A protein surface that mixes exposed aromatic rings with acidic and basic side chains poses a difficult chemical problem, because a binder must cover the nonpolar patches without stranding the charges between them. The site examined here was such a surface, on a D-Ala-D-Ala carboxypeptidase family metallohydrolase from Massilibacteroides. All structures and binding effects described below were predicted by computation, not measured.

Target sequence: MKTKTEFSTNYSVRLSAHFRLEEFTYSRVAIEYGIINSPPPEAIEALRCLCVRLLEPIRTHCGDCPIHILSGYRCPALNKRVGGVATSQHLKGEAADLYMVDLQPLVQLLRSPDAPEFDQAIYYRHRGFIHLSFTSSGSNRRQLIYV

Starting design, an 86-residue minibinder: MDEEEILELFSEARHIFYFLAVEGKLDKEDAFAADILWEGFMDAYDDGEDIEPYIEKFRKLFKKVSKKNPKSFKKEKKYDEIDRYF

This is the structural model for those sequences.
Amino acid sequence: MKTKTEFSTNYSVRLSAHFRLEEFTYSRVAIEYGIINSPPPEAIEALRCLCVRLLEPIRTHCGDCPIHILSGYRCPALNKRVGGVATSQHLKGEAADLYMVDLQPLVQLLRSPDAPEFDQAIYYRHRGFIHLSFTSSGSNRRQLIYV
Amino acid sequence: MDEEEILELFSEARHIFYFLAVEGKLDKEDAFAADILWEGFMDAYDDGEDIEPYIEKFRKLFKKVSKKNPKSFKKEKKYDEIDRYF
């Protein structure tokens, strides 16, 4: 039995106009293996920066199409379980794997000079999603990789 | 069922839609429709507005898509709870 506070915390916390903290902490793998995927405050702030500086502008440029987060923050146990590298930006709340009904406008934007500042974008063409990252603590590379 | 429990079921259901869509077991457009309804539901929930229109629309969507691939939906851990409510 869950308490009312547990239900409210993740679902009610907004990071930006269209993004809530729950979207970035949800993980079917974490649920399956009983991993508590709770971000520390610094990861929450990194997620807020990711949303405000990158994901909201992308949503606007792509016609206000919803962006679904497949994977956001990963605690160390979760990152290890999914085979993530030890230096993954998901560990810091700086990255999200995202899905949209049509990824082509986003890919075109990321190739253009109009793209918001971003660190890394990895388009997994066969799996149909994009890994995106933003860092406020260093230089963003604007690196676009196709897999 | 109180509004917070409904919120949890709705959020879980829309995540299931996306995971099935990524696996090619559900049309992307149906997952997109679920997200639009969830955004509207959450805005209404936060503002203390009537949430029932979003629940009603999601119920219709859930019935439509679960009929298309019932075996895939029945494998999900929260399916019985979602199906019972929606």
């Amino acid at each position: 039995m869950k308490t009312k506070t547990e239900f409210s915390t993740n679902y009610s916390v907004r990071l930006s106009a269209h993004f809530r903290l729950e979207e970035f902490t949800y993980s079917r793998v974490a649920i399956e293996y009983g991993i508590i995927n709770s971000p520390p405050p610094e990861a929450i702030e990194a997620l807020r920066c990711l949303c405000v500086r990158l994901l909201e502008p992308i949503r606007t440029h792509c016609g206000d199409c919803p962006i679904h987060i497949l994977s956001g923050y990963r605690c160390p146990a979760l990152n290890k379980r999914v085979g993530g590298v030890a230096t993954s930006q998901h560990l810091k709340g700086e990255a999200a794997d995202l899905y949209m009904v049509d990824l082509q406008p986003l890919v075109q934007l990321l190739r253009s000079p109009d793209a918001p500042e971003f660190d890394q974008a990895i388009y997994y063409r066969h799996r149909g999603f994009i890994h995106l990252s933003f860092t406020s603590s260093g230089s963003n590379r604007r690196q676009l990789i196709y897999v | 069922m109180d509004e917070e429990e409904i919120l949890e079921l709705f959020s879980e259901a829309r995540h299931i839609f996306y995971f099935l869509a990524v696996e090619g077991k559900l049309d992307k457009e149906d997952a997109f429709a679920a997200d639009i309804l969830w955004e509207g539901f959450m805005d209404a929930y936060d503002d203390g507005e009537d949430i029932e229109p979003y629940i009603e629309k999601f119920r219709k969507l859930f019935k439509k898509v679960s009929k298309k691939n019932p075996k895939s939906f029945k494998k999900e851990k929260k399916y019985d709870e979602i199906d019972r409510y929606f």

The binder met the target mainly through helices 1 and 2. Each mutant was made from the best design so far, termed the working design, and compared with it.

## Mutant 1: F32D

The mutation F32D was made in the binder, and the predicted outcome for binding was a steep decline. Phe32, in helix 2, had rested against target Cys65, Pro66 and Val101. With aspartate there, the complex could not be modelled reliably. A small charged group was presumably a poor substitute for a ring on this nonpolar patch, and the starting design was kept.

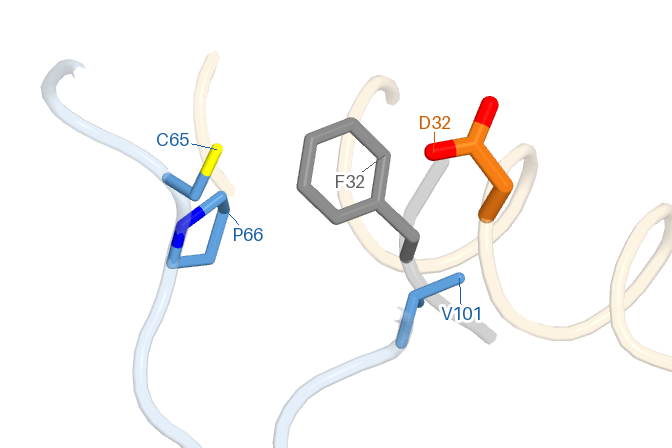
F32D beside target Cys65, Pro66 and Val101, with the old side chain gray, the new one orange and target residues blue. Here and below, any dashes link polar atoms that lie close in one sampled model; the text goes by what most predictions agree on, which may be fewer bonds.

## Mutant 2: V22F

Here V22F was examined, and predicted binding was enhanced by it. Val22, in helix 1, had touched target Leu70 and Tyr99. Phenylalanine kept both and extended to Arg127 and Phe129, suggesting that the ring filled space valine left open. Binder Tyr18 traded its packing on target Tyr99 for a backbone hydrogen bond, and binder Glu23 gained a salt bridge to target Arg28. This mutant became the working design.

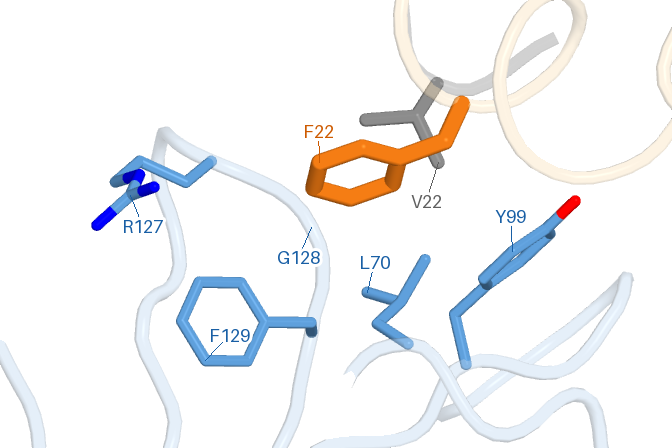
V22F with target Leu70, Tyr99, Arg127, Gly128 and Phe129.

## Mutant 3: L7V, E8D, E12K, F32K

With L7V, E8D, E12K and F32K included, the binder was expected to fall far short of the working design. The binder shifted on the target. Lys32 held none of the contacts that Phe32 had made with target Pro66, His68 and Tyr99 through Val101, and Lys12 lost the glutamate's hydrogen bond to target Tyr26. Binder Val7 no longer reached target Phe7, although binder Asp8 hydrogen-bonded to target Tyr11. No single mutation could be blamed, and all were discarded.

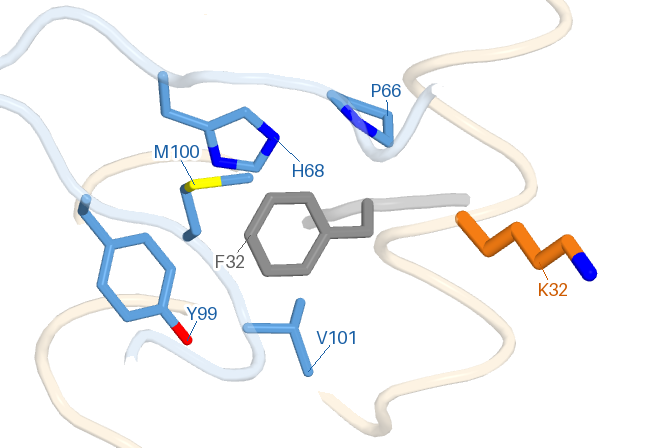
F32K with target Pro66, His68, Tyr99, Met100 and Val101.

## Mutant 4: L7F, E12K, F19Y, E39K

Versus the working design, the mutant combining L7F, E12K, F19Y and E39K was predicted to be much the weaker binder. In helix 1, Tyr19 gave up the phenylalanine's packing on target Tyr26, Arg28 and Leu70, Lys12 again failed to engage target Tyr26, and position 7 kept only target Tyr11. In helix 2, the charge reversal at position 39 exchanged a salt bridge with target Arg59 for one with target Glu23. Disengagement around Tyr26 may have been costly, but its effect was not isolated. The set was rejected.

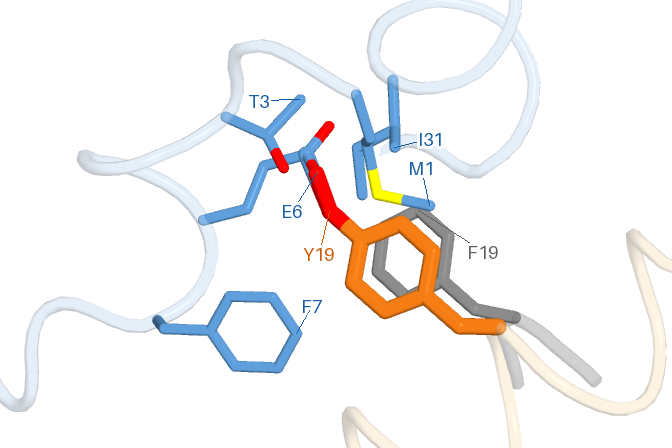
F19Y, with the old binder superimposed on the new pose, and target Met1, Thr3, Glu6, Phe7 and Ile31.

## Mutant 5: E8I

For E8I, the computed consequence for complex formation was essentially no difference. Glu8, in helix 1, had only grazed target Tyr11, whereas isoleucine packed against the ring. Binder Glu4 and Phe32 lost some packing, which may have offset the new contact. The mutation was not retained.

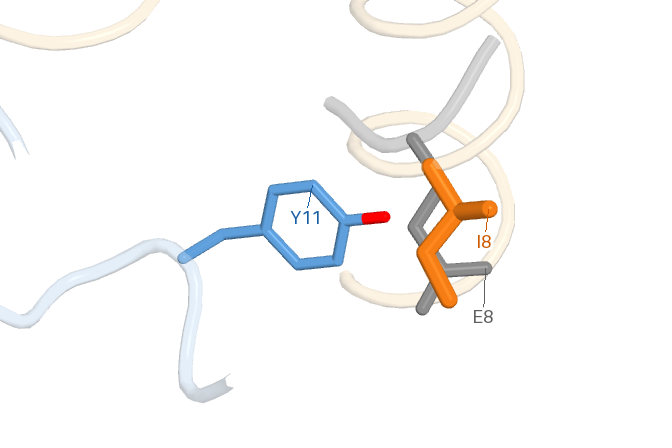
E8I next to target Tyr11.

## Mutant 6: E3L

E3L was introduced near the start of helix 1, with no appreciable change in predicted binding. Neither glutamate nor leucine made lasting contact with the target, so the added hydrophobic surface apparently had nothing to cover. The working design stood.

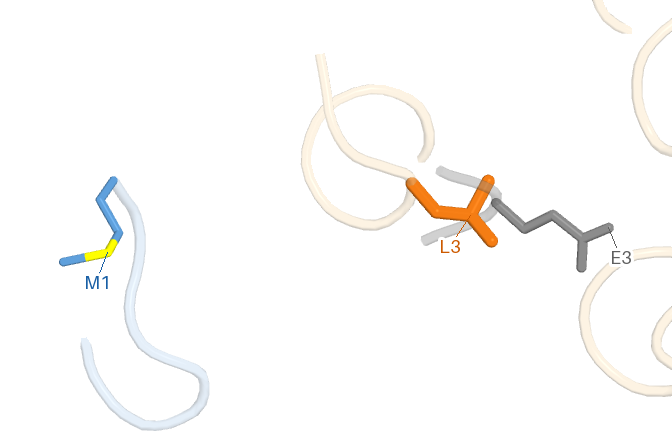
E3L and target Met1.

## Mutant 7: D35L

When D35L was examined, modelled binding was largely unaffected. Leucine lay against target Pro66 and His68 just as aspartate had, and binder Trp38, also in helix 2, gained packing on target Arg20 and Glu23. The position seemed to accept either a charged or a nonpolar side chain, and Asp35 was kept.

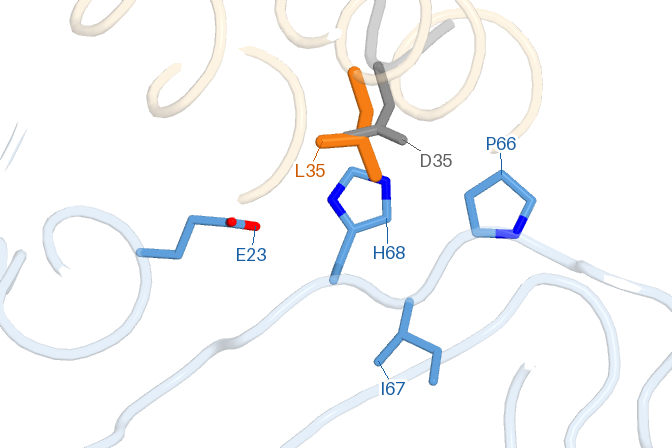
D35L with target Glu23, Pro66, Ile67 and His68.

## Mutant 8: E8H

A binder carrying E8H was expected to track the working design closely. Histidine replaced the glutamate's glancing contact with a hydrogen bond to target Tyr11, while binder Phe32 lost part of its packing. As with isoleucine, a new contact here brought no net benefit, and the mutation was set aside.

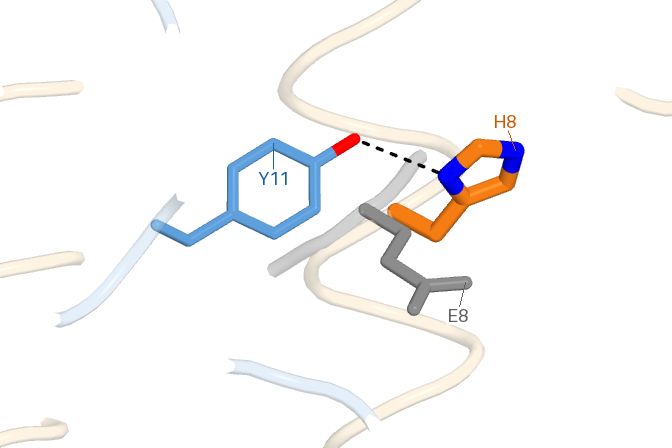
E8H next to target Tyr11.

## Mutant 9: S11A, K28R

The S11A, K28R mutant was predicted to bind about as well as the working design. Alanine, in helix 1, still packed on target Tyr11 but lacked the hydroxyl that had hydrogen-bonded to target Glu22. Arginine, in helix 2, lay against target Tyr99 as lysine had. The serine's hydrogen bond thus appeared dispensable, unless the other mutation compensated. Neither was carried forward.

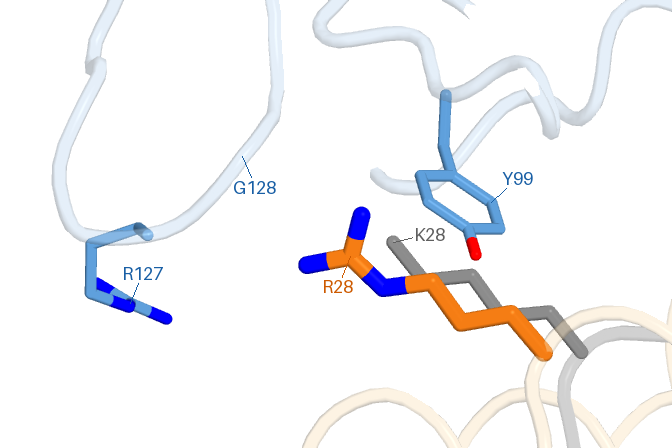
K28R with target Tyr99, Arg127 and Gly128.

## Mutant 10: F22I

The predicted consequence of F22I for complex formation was a loss. Like the original valine, isoleucine touched target Leu70 and Tyr99 but fell short of Arg127 and Phe129. The backbone hydrogen bond between binder Tyr18 and target Tyr99 also disappeared. Both branched aliphatic residues fared worse than phenylalanine, suggesting that the ring's reach mattered beyond hydrophobicity alone. Phe22 was kept.

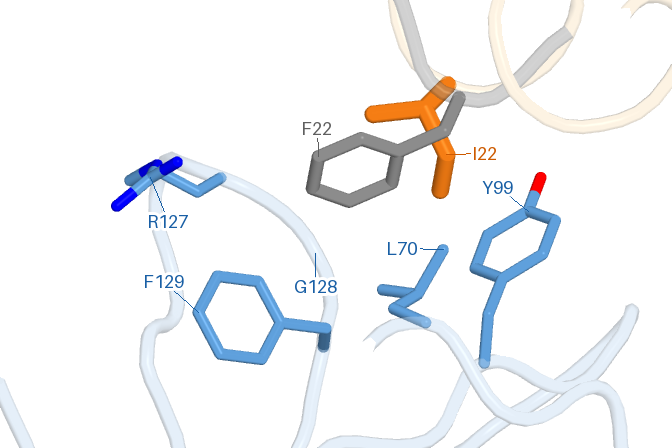
F22I with target Leu70, Tyr99, Arg127, Gly128 and Phe129.

## Mutant 11: R14F

The mutation R14F was made, and predicted binding declined sharply. Binder Arg14, in helix 1, had formed a salt bridge with target Glu22, whereas phenylalanine found no stable partner. Binder Tyr18, Lys28 and Phe32 also lost contacts with target Tyr99 or His68. A neutral ring could not balance the acidic surface, and the charge pair had probably helped to position the whole binder. Arginine was retained.

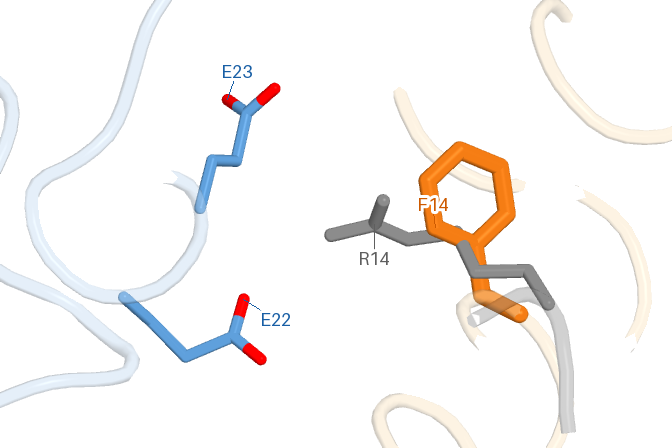
R14F facing target Glu22 and Glu23.

## Mutant 12: E4R, L7A

Here E4R and L7A were examined together, and they strengthened predicted binding. Both lay early in helix 1 and reduced contact with target Phe7: Arg4 only brushed it, and Ala7 kept just target Tyr11. In helix 2, Trp38 gained target Arg20 and Glu23, and Met42 gained target Tyr11, while Phe32 withdrew from target His68, Tyr99 and Met100. The smaller residue at position 7 may have let the helices settle differently, but neither mutation was tested alone. Both entered the working design.

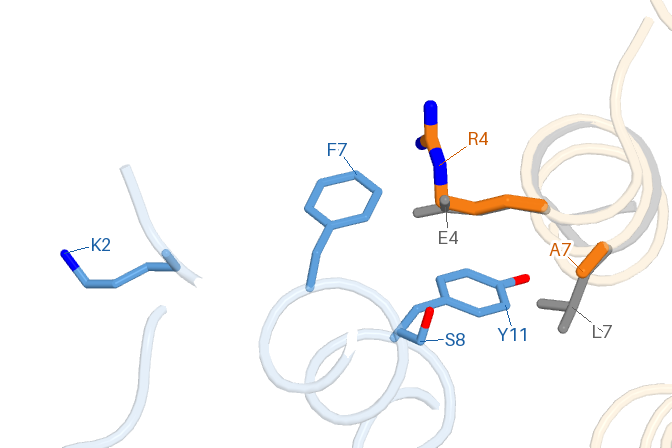
E4R and L7A with target Lys2, Phe7, Ser8 and Tyr11.

## Mutant 13: R14M, F19L

With R14M and F19L included, the binder was expected to underperform the working design by a wide margin. Binder Arg14 had by now paired with target Glu22 and Glu23, and Phe19 had covered target Tyr26, Arg28 and Leu70. The mutant yielded no dependable model of the complex. Removing the positive charge was a plausible cause, given R14F, although the smaller leucine may have contributed. Both mutations were dropped.

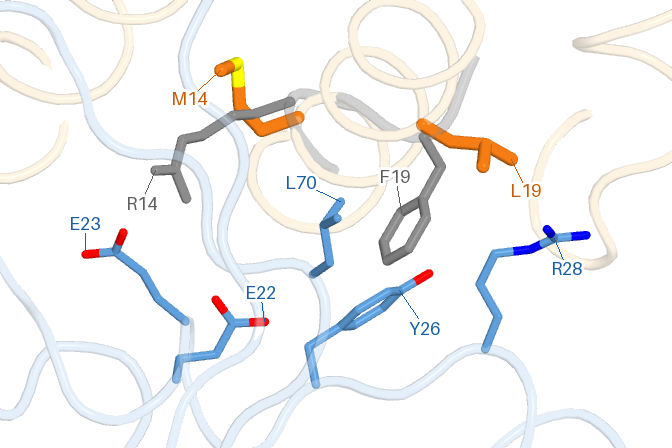
R14M and F19L with target Glu22, Glu23, Tyr26, Arg28 and Leu70.

## Mutant 14: R4L, M42L

Versus the working design, the R4L, M42L mutant was predicted to be the weaker binder. Leu4 lost the arginine's marginal contact with target Phe7. In helix 2, Met42 had spanned target Tyr11, Ser12 and Arg20, but leucine reached only Arg20. Binder Arg14 also lost its salt bridge to target Glu23. Methionine's length and flexibility may have suited this spot, though the two mutations were not separated. Neither was kept.

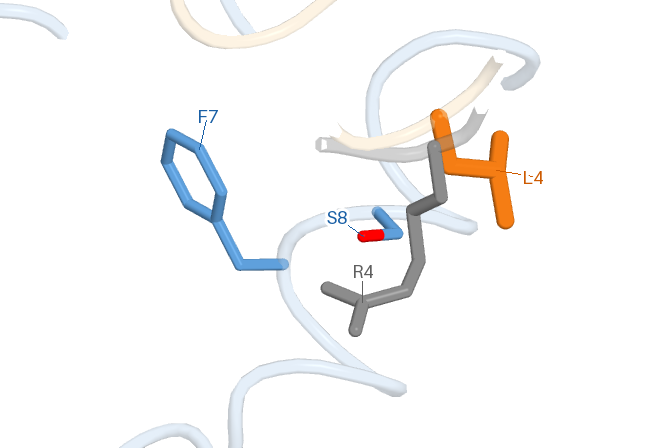
R4L with target Phe7 and Ser8.

## Mutant 15: F32D

F32D was revisited, and its computed consequence for complex formation was a gain. In this working design, Phe32 touched only target Pro66. Aspartate kept that contact and added a hydrogen bond to target His68, although binder Asp35 came close to the similarly charged target Glu23. The contrast with mutant 1 probably reflected the intervening mutations: with Phe22 anchoring the binder and Phe32 covering little, the ring had become expendable. Asp32 was adopted.

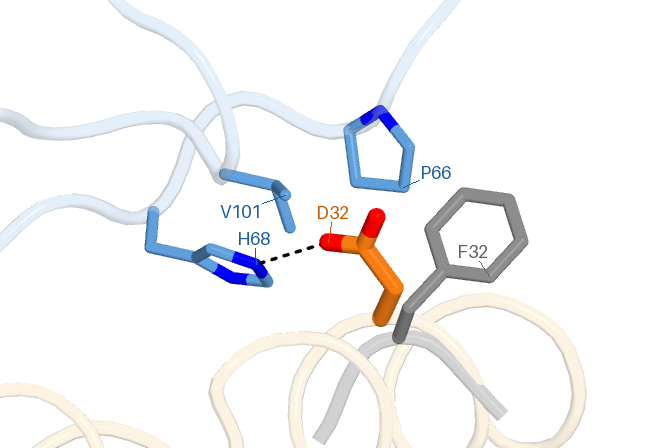
F32D with target Pro66, His68 and Val101.

## Mutant 16: R4E, R14K

The mutations R4E and R14K were made together, and the predicted outcome was an improvement. The restored Glu4 merely skimmed target Ser8. Binder Lys14 preserved the salt bridge to target Glu22 but not that to Glu23, and binder Glu12 lost its packing on target Tyr26. These contacts did not explain the gain, although lysine, unlike phenylalanine or methionine, conserved the positive charge. Both mutations were carried forward.

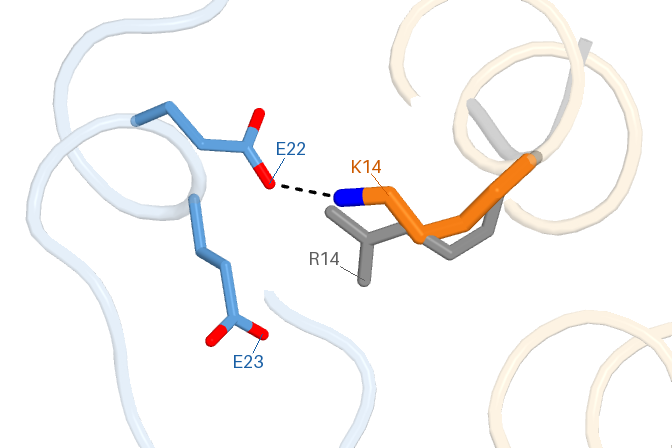
R14K facing target Glu22 and Glu23.

## Mutant 17: I36W

When I36W was examined, predicted binding was little affected. Ile36, in helix 2, had been at the fringe of target Pro66, and tryptophan made no persistent contact at all. The extra bulk apparently found no surface to fill, and isoleucine was kept.

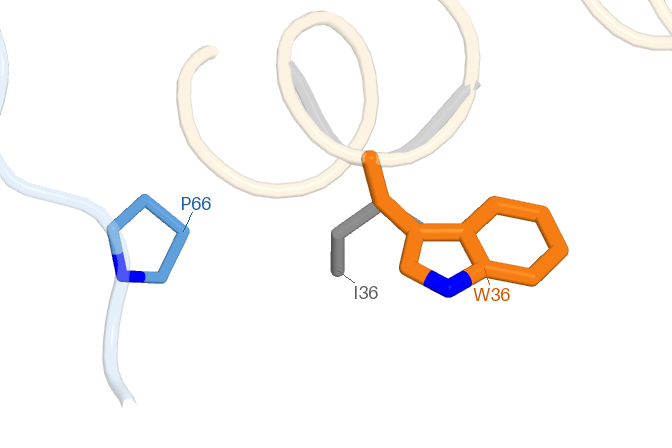
I36W near target Pro66.

## Mutant 18: E8I, Y18K, E23D, K63R

With E8I, Y18K, E23D and K63R included, the binder was expected to outbind the working design. In helix 1, Lys18 kept the tyrosine's packing on target His68 and its backbone hydrogen bond to Tyr99. It added packing on target Ile69 and Tyr99 and a hydrogen bond to the Ile69 backbone, an arrangement suited to a long chain with a donor at its tip.

Binder Ile8 extended from target Tyr11 to Phe7, and binder Asp23 preserved the salt bridge to target Arg28, which binder Glu76 lost. Position 63, in helix 3, stayed out of contact. Lys18 was a plausible contributor, particularly as E8I alone had earlier been neutral, but credit could not be assigned. All four were retained.

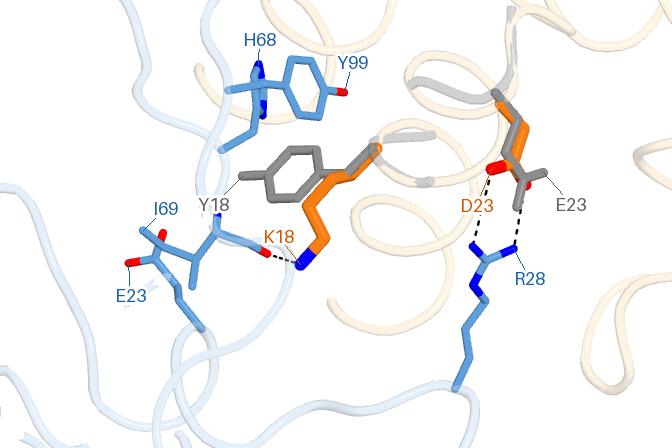
Y18K and E23D with target Glu23, Arg28, His68, Ile69 and Tyr99.

## The resulting design and the needs of the site

Mutant 18 was the best design overall. It was predicted to bind far better than the starting design, through a confidently modelled interface, and it differed from the start by L7A, E8I, R14K, Y18K, V22F, E23D, F32D and K63R.

Final design: MDEEEIAILFSEAKHIFKFLAFDGKLDKEDADAADILWEGFMDAYDDGEDIEPYIEKFRKLFRKVSKKNPKSFKKEKKYDEIDRYF

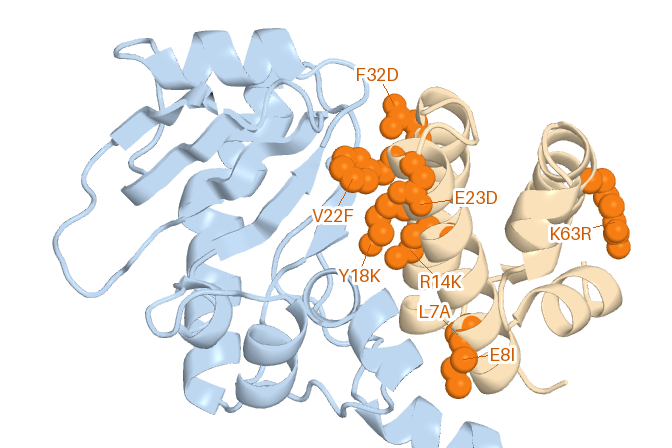
The final complex, with the target pale blue, the binder pale orange and side chains that differ from the start shown as orange spheres.

The predictions most clearly favored two features of helix 1: a positive charge at position 14, facing target Glu22, and an aromatic ring at position 22, reaching across target Leu70 and Tyr99 to Arg127 and Phe129. Support from combined mutations was less direct. It favored binder Glu12 and Phe19 at target Tyr26, binder Lys18 along the strand bearing target Ile69, and a small residue at binder position 7.

On helix 2, the favored design placed Trp38, Met42 and acidic residues at 39, 43 and 46 around target Arg20. Position 32 depended on context, with phenylalanine preferred at the start and an aspartate bonded to target His68 preferred later.

The predictions argued against neutral residues at binder position 14 and branched aliphatic ones at 22, and more tentatively against lysine at 12 or 32 and any replacement of Phe19. Hydrophobic substitutions made singly at positions 3, 8, 35 and 36 brought no computed benefit.